# Nanobody variants against a Pseudoalteromonas DUF3224 protein

A tryptophan on a β-strand marked the site studied on the target, a DUF3224 domain-containing protein from Pseudoalteromonas. Other aromatic rings, small alanines and glycines, and several charged residues shared this surface. All structures and outcomes described here came from model predictions, not from experiments.

Target sequence: MSKFTIESWQENDVMKGKNTQASLRSAVIKKHYVGVLQGTSVTHYSLYYLPNGSATFTGIEVFTGQYQASEGSISLLHEGLFEHGEAKGALTVIEGSGTEQLKTISGTAHFCAGEQKEHELHTHFSL

Starting nanobody sequence: QVQLQESGGGLVQPGGSLRLSCAASGTTSNLAWMGWYRQAPGKERELVASIFGERGISYAESVEGRFTISRDNVKNTLYLQMNSLKPEDTAMYYCRDFISGSWGQGTQVTVSS

Here is the predicted structure of the unmutated complex.
Amino acid sequence: MSKFTIESWQENDVMKGKNTQASLRSAVIKKHYVGVLQGTSVTHYSLYYLPNGSATFTGIEVFTGQYQASEGSISLLHEGLFEHGEAKGALTVIEGSGTEQLKTISGTAHFCAGEQKEHELHTHFSL
Amino acid sequence: QVQLQESGGGLVQPGGSLRLSCAASGTTSNLAWMGWYRQAPGKERELVASIFGERGISYAESVEGRFTISRDNVKNTLYLQMNSLKPEDTAMYYCRDFISGSWGQGTQVTVSS
Repeated sequence: MSKFTIESWQENDVMKGKNTQASLRSAVIKKHYVGVLQGTSVTHYSLYYLPNGSATFTGIEVFTGQYQASEGSISLLHEGLFEHGEAKGALTVIEGSGTEQLKTISGTAHFCAGEQKEHELHTHFSL
Repeated sequence: QVQLQESGGGLVQPGGSLRLSCAASGTTSNLAWMGWYRQAPGKERELVASIFGERGISYAESVEGRFTISRDNVKNTLYLQMNSLKPEDTAMYYCRDFISGSWGQGTQVTVSS
């Protein structure tokens, strides 16, 4: 398990929505991880906001640092949802994307964060 | 460090309106994930409204339709517009930055006739 903090969050319009229409935006998000993952990441999301205030997001995160003391980078595909005050995501390691000691990395991860939940990433990775 | 300062609370009659402000300073993430909580006497602190990214919004069922959360990134300020106030809305209201985990000091809202 790893805890993370979000160091920055920058969004831009891709397709502006009006008050009653969905909108599509992009975001660049920087994170810091401590725990099983130790390091930093940059994520690029597509964010699709519905008029009711919920959001669906997908993107790619590139983590750089250590996984269980093995050094390298890991690229992760994200599928996520924000609703009812909570953000949750399912993540898949992009096979073949690992570097250095992590070049064989594979597996999945997930997070749920919000009202009463910590910013925790639960990893199920294999080397 | 993120520092948060609430203002705009006060005494108001039932049916009235108030607008709370939360001014943020320090290192921020453009107020990308913020919320308003409240704590009534003898009760647990509860989430009232939250904003996620530019357009993600969630409200507690008890305030939906009456309260509106918003943000001004130029002024680095989070807002809570509270309309049709009821005595049960009486509480200390707190601003929270979910990204840093920081809390404000709170502003009192009292709804009584």

Residues are numbered sequentially along each chain, not by an antibody scheme. In the starting model, binder Ala32 in CDR1 and Phe52 in CDR2 lay against target Trp9. Other CDR2 residues formed hydrogen bonds, largely through the backbone, while CDR3 reached target Ile6, Gly114 and His119.

## 1. Tyrosine in place of Gly53

Binder Gly53, in CDR2, only grazed target Trp9, Glu11 and Tyr49. Tyrosine here was predicted to diminish binding relative to the starting design. The variant could not be placed confidently on the target, but the ring may have been too large for the space.

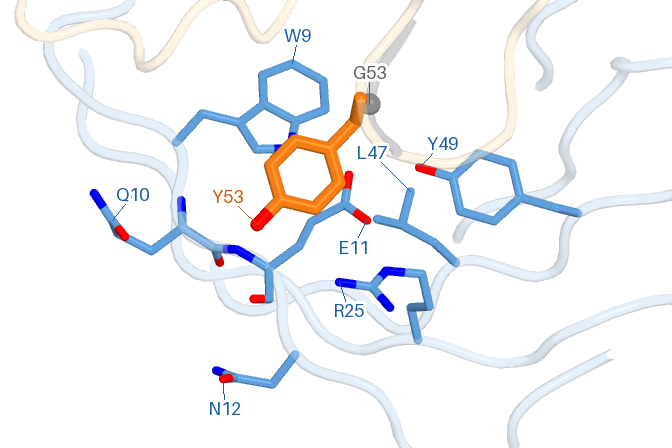
Tyrosine (orange) in place of binder Gly53 (gray), laid onto the earlier pose, with target residues in blue, including Trp9, Glu11 and Tyr49. In every panel, a dashed line is a polar contact in that particular model; only those that persist from model to model count as bonds in the text.

## 2. Isoleucine in place of Ser58

Binder Ser58, in CDR2, rested against target Phe82 and His84 and hydrogen-bonded to the backbone of Gly85. Predicted binding diminished with isoleucine, so serine stayed. No reliable pose emerged, although loss of the hydrogen-bonding hydroxyl was a plausible cause.

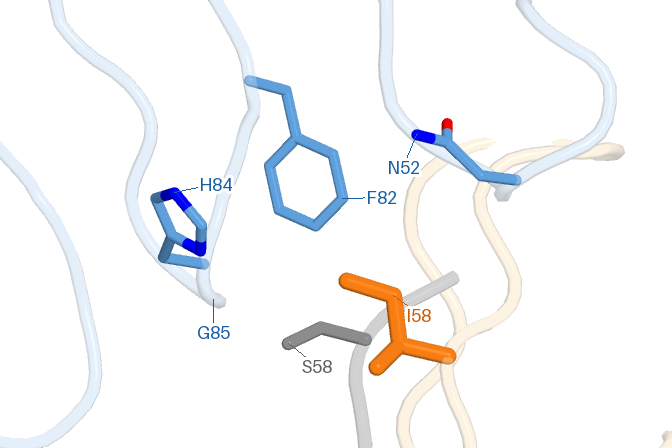
Isoleucine in place of binder Ser58, with target Asn52, Phe82, His84 and Gly85.

## 3. Glutamine in place of Gly53

Glutamine put a flexible, polar side chain where binder Gly53 had brushed target Trp9, Glu11 and Tyr49. The mutation was predicted to diminish binding, and its contacts were uncertain. Since two chemically different replacements had both lost ground, this position probably needed glycine's small size or backbone freedom.

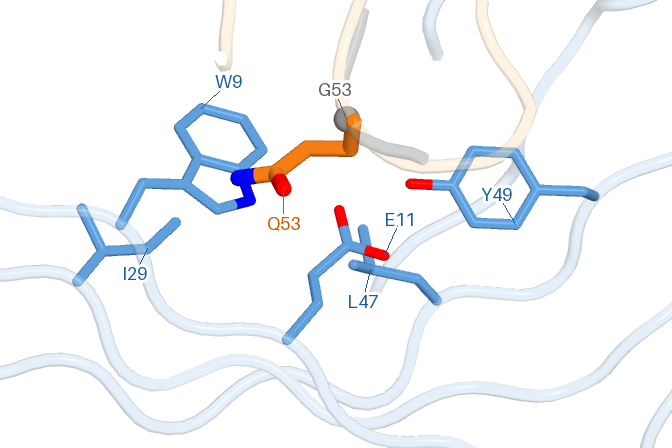
Glutamine in place of binder Gly53, laid onto the earlier pose near target Trp9, Glu11 and Tyr49.

## 4. Phenylalanine in place of Gly56

Binder Gly56, also in CDR2, made marginal contact with the target's Tyr49, Gly53 and Phe82. Phenylalanine diminished computed binding and left the pose unresolved. Despite the aromatic neighbors, the added ring may have crowded the loop or altered its shape.

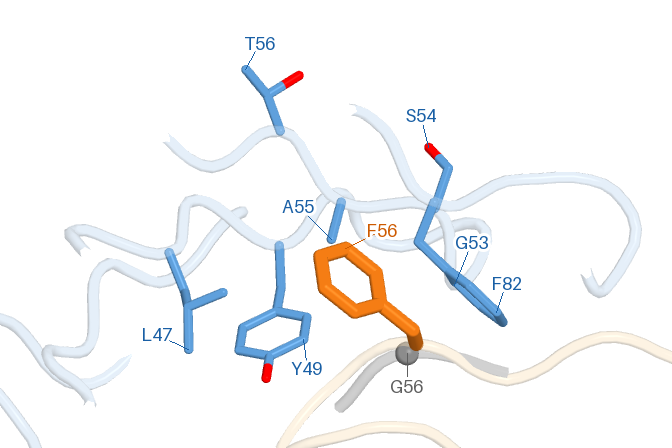
Phenylalanine in place of binder Gly56, laid onto the earlier pose near target Tyr49, Gly53 and Phe82.

## 5. Glycine in place of Phe52

The ring of binder Phe52 sat against target Trp9, Phe82 and Ala87. Reducing it to glycine was predicted to diminish binding. The model gave no dependable placement, but removing the ring probably left this hydrophobic patch unfilled.

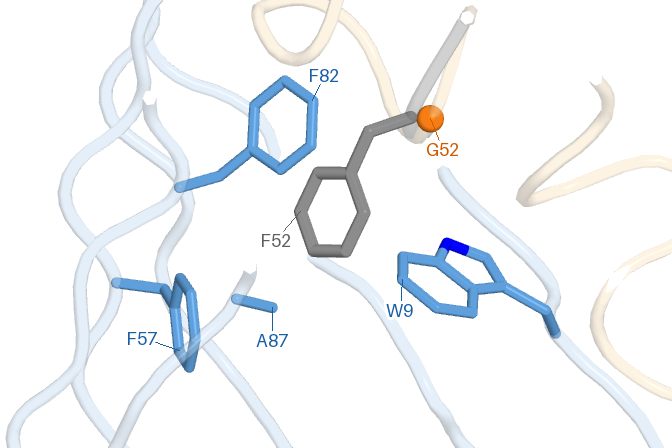
Glycine in place of binder Phe52, laid onto the earlier pose among target Trp9, Phe57, Phe82 and Ala87.

## 6. Threonine in place of Ser29 and proline in place of Gly56

Binder Ser29, in CDR1, had no consistent target contact, while Gly56 lightly touched target Tyr49, Gly53 and Phe82. Together, the mutations diminished predicted binding, and no trustworthy pose resulted. Proline may have forced an unsuitable backbone shape on CDR2, but its effect could not be separated from threonine's.

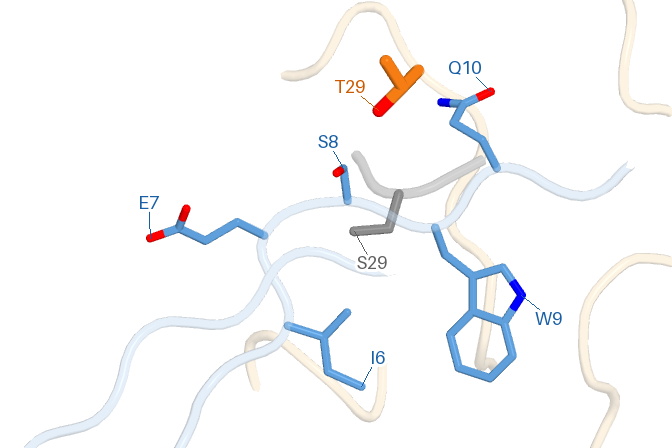
Threonine in place of binder Ser29, laid onto the earlier pose beside target Ile6 through Gln10.

## 7. Histidine in place of Phe52 and asparagine in place of Ser58

Binder Phe52 contacted target Trp9, Phe82 and Ala87, and binder Ser58 met target Phe82, His84 and the Gly85 backbone. This pair of mutations was predicted to diminish binding. The new contacts were unclear; a more polar ring, a displaced hydrogen bond or both could have been responsible.

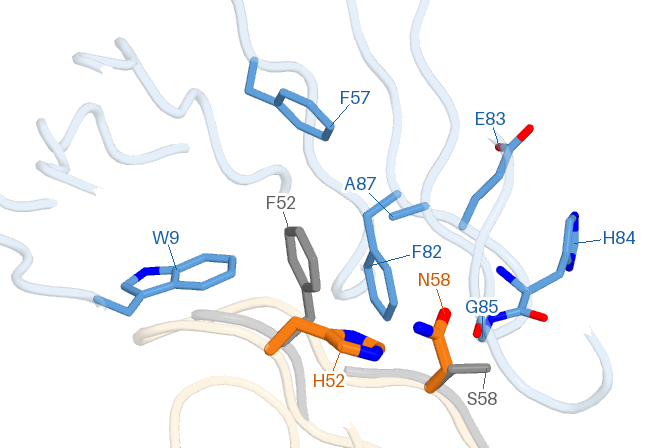
Histidine and asparagine in place of binder Phe52 and Ser58, laid onto the earlier pose near target Trp9, Phe82 and Gly85.

## 8. Arginine in place of Phe52

Arginine introduced a positive charge where binder Phe52 had met target Trp9, Phe82 and Ala87. Binding was expected to diminish, and the starting sequence remained the best design so far. Although the pose was uncertain, burying a charge in this nonpolar patch likely cost more than any attraction to the aromatic rings repaid.

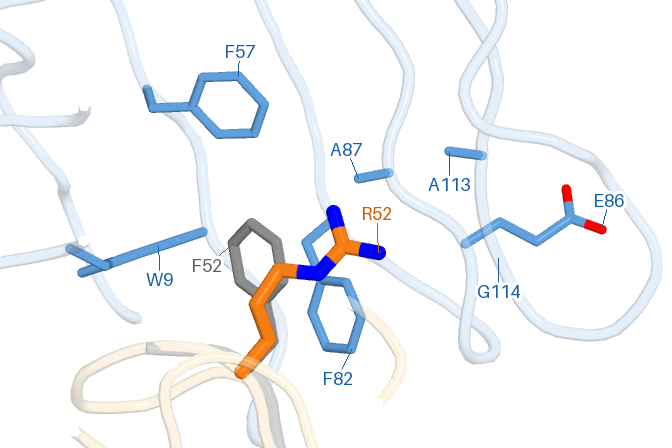
Arginine in place of binder Phe52, laid onto the earlier pose among target Trp9, Phe57, Phe82 and Ala87.

## 9. Tyrosine in place of Ile99

Binder Ile99, in CDR3, leaned on target Ile6 alone. Tyrosine was predicted to boost binding, and this variant became the best design so far. Tyr99 kept the Ile6 contact and also reached target Phe4 and His119, suggesting that the longer, flat side chain covered surface that isoleucine could not. Elsewhere, binder Trp33 gained contact with target Phe82 and Glu86, and binder Arg55 with target Arg25, while binder Ser58 lost target His84.

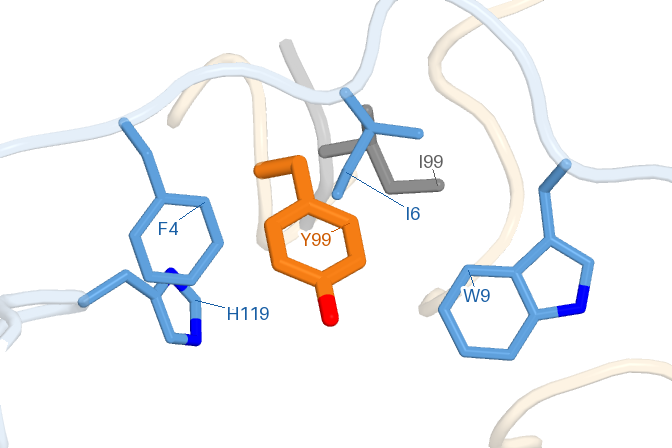
Tyrosine in place of binder Ile99, with target Phe4, Ile6, Trp9 and His119.

## 10. Valine in place of Ala32 and tyrosine in place of Phe52

In the Tyr99 design, binder Ala32 and Phe52 both touched target Trp9, and Phe52 also met target Phe57, Phe82 and Ala87. Enlarging both was predicted to diminish binding sharply. The complex could not be modelled with confidence. The space around Trp9 may have been too tight for extra methyl groups or a hydroxyl, though neither mutation was tested alone.

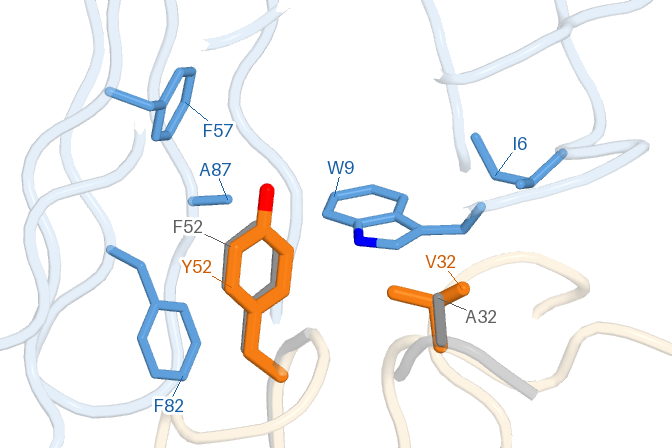
Valine and tyrosine in place of binder Ala32 and Phe52, with target Trp9, Phe57, Phe82 and Ala87.

## 11. Leucine in place of Glu54

Binder Glu54, in CDR2, lay against target Glu11 and hydrogen-bonded through its backbone to Glu11 and Tyr49. Leucine greatly diminished predicted binding and gave no reliable pose. The earlier contacts did not explain this, since leucine could in principle make the same backbone bonds.

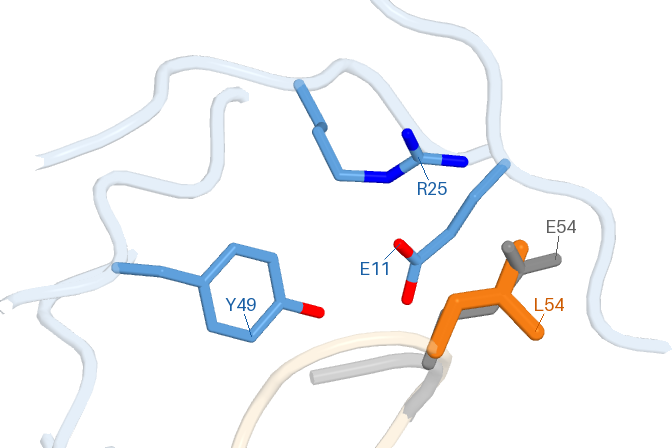
Leucine in place of binder Glu54, with target Glu11, Arg25 and Tyr49.

## 12. Leucine in place of Gly56

Binder Gly56 still only skimmed target Tyr49, Gly53 and Phe82. With leucine there, binding was predicted to diminish steeply from that of the Tyr99 design. Its placement was uncertain, but as with phenylalanine, crowding or a changed loop shape seemed likely.

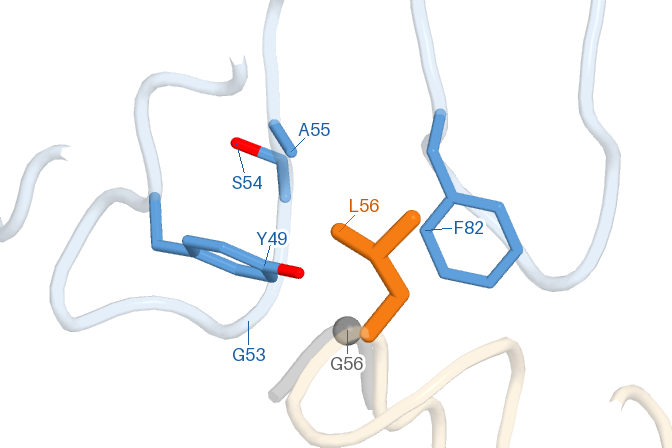
Leucine in place of binder Gly56, with target Tyr49, Gly53, Ala55 and Phe82.

## 13. Leucine in place of Asn30

In the best design so far, binder Asn30 in CDR1 made only glancing contact with target Ile6 and Glu7. Leucine left predicted binding essentially unchanged and was not carried forward. Leu30 settled against target Trp9 while binder Phe98 lost its packing with target His119, so the gain and loss may have cancelled.

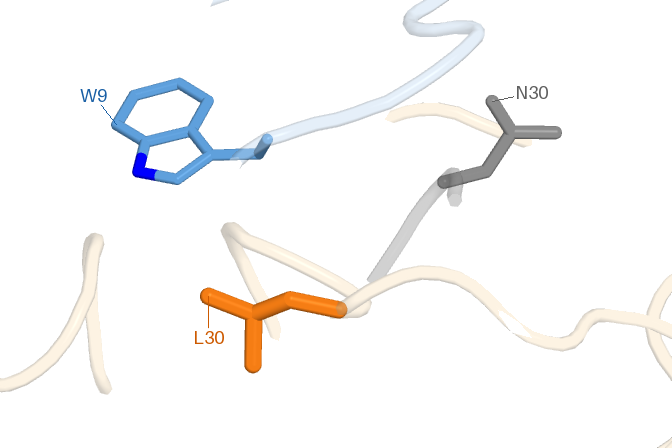
Leucine in place of binder Asn30 beside target Trp9, with the earlier binder laid onto the new pose.

## 14. Serine in place of Gly56

Serine added a small polar group where binder Gly56 approached target Tyr49, Gly53 and Phe82. It was predicted to diminish binding severely, with no dependable pose. That even a small side chain fared so poorly suggested either almost no free space or a backbone conformation that strongly favored glycine.

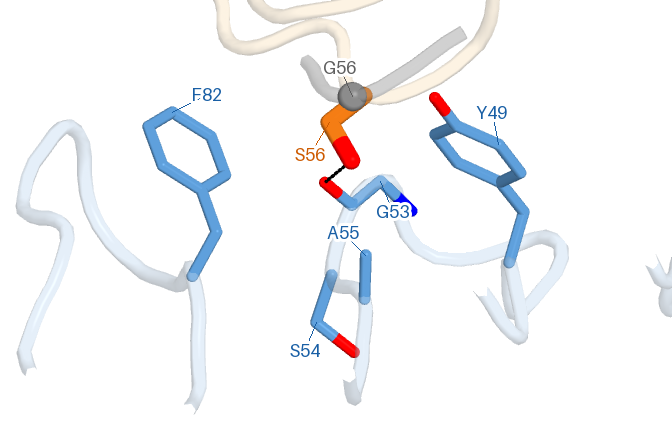
Serine in place of binder Gly56, with target Tyr49, Gly53, Ala55 and Phe82.

## 15. Phenylalanine in place of Trp33

Binder Trp33, in CDR1, spanned target Phe82, Glu86, Ala87, Ala113, Gly114 and His119. Phenylalanine was predicted to boost binding greatly and joined Tyr99 in the best design so far. Phe33 kept all those partners except His119. Binder Leu47, in the framework, gained contact with target Gly85, and binder Phe98 lost its packing with His119. The smaller ring may have let the surfaces seat more comfortably, although the contacts alone did not explain so large a gain.

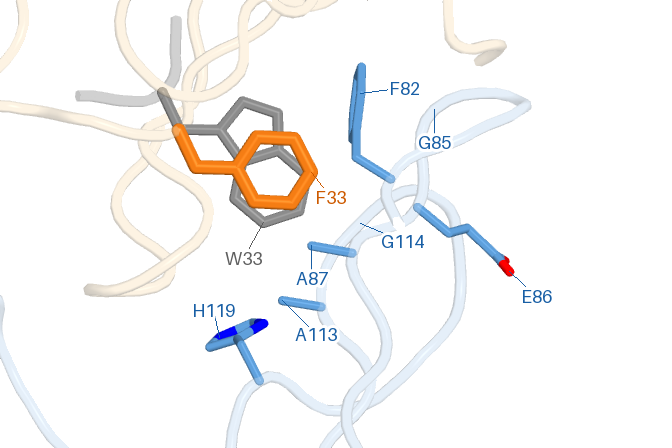
Phenylalanine in place of binder Trp33, with target Phe82, Ala87, Ala113, Gly114 and His119.

## 16. Glycine in place of Asn30 and leucine in place of Arg55

In the Phe33 design, binder Asn30 touched target Ser8 and Trp9 and hydrogen-bonded to the Trp9 backbone. Binder Arg55, in CDR2, formed a salt bridge with target Asp13 and lay against target Tyr49 and the like-charged Arg25. The two mutations together boosted predicted binding, and both were kept.

Leu55 retained the packing with Arg25 and Tyr49, Gly30 just brushed target Ile6, Glu7 and Ser8, and binder Phe33 lost target Glu86. Relief of repulsion from Arg25 may have outweighed the lost salt bridge, or glycine may have eased the fit of CDR1; neither mutation could be credited alone.

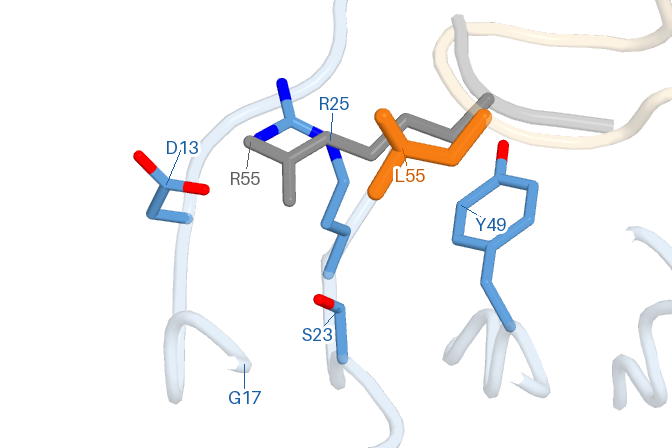
Leucine in place of binder Arg55, with target Asp13, Arg25 and Tyr49.

## The final design and what the target favored

Variant 16 was the best overall. Its Gly30, Phe33, Leu55 and Tyr99 were together predicted to boost binding far above the start, with a confidently modelled interface.

Final nanobody sequence: QVQLQESGGGLVQPGGSLRLSCAASGTTSGLAFMGWYRQAPGKERELVASIFGELGISYAESVEGRFTISRDNVKNTLYLQMNSLKPEDTAMYYCRDFYSGSWGQGTQVTVSS

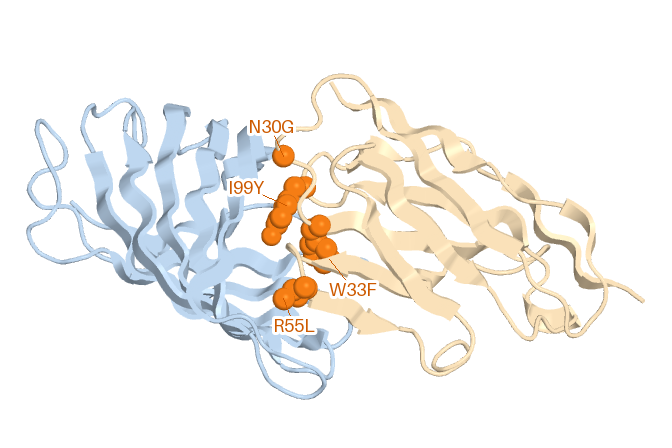
The whole final complex, with the target in pale blue, the binder in pale orange and side chains that differ from the start as orange spheres.

The predictions favored aromatic rings sized to their patches. Binder Phe52 lay among target Trp9, Phe57, Phe82 and Ala87, with the binder's small Ala32 also against Trp9. At binder position 33, phenylalanine suited target Phe82, Ala87, Ala113 and Gly114 much better than tryptophan did. At position 99, tyrosine covered target Phe4 and Ile6 and outperformed isoleucine.

Hydrogen bonds involving the backbone surrounded this core, linking binder Ser29 to target Glu7 and Trp9, binder Glu54 to target Glu11 and Tyr49, binder Ile57 to target Gly53, and binder Ser58 to target Gly85. An uncharged leucine at binder position 55 was favored beside target Arg25, at least when paired with glycine at the comparatively tolerant position 30.

On the binder, the predictions argued against adding side chains at Gly53 or Gly56, removing the Phe52 ring or exchanging it for a charge, and putting branched hydrophobic residues at Glu54 or Ser58. They favored leaving most of CDR2 intact while adjusting side-chain size in the neighboring loops.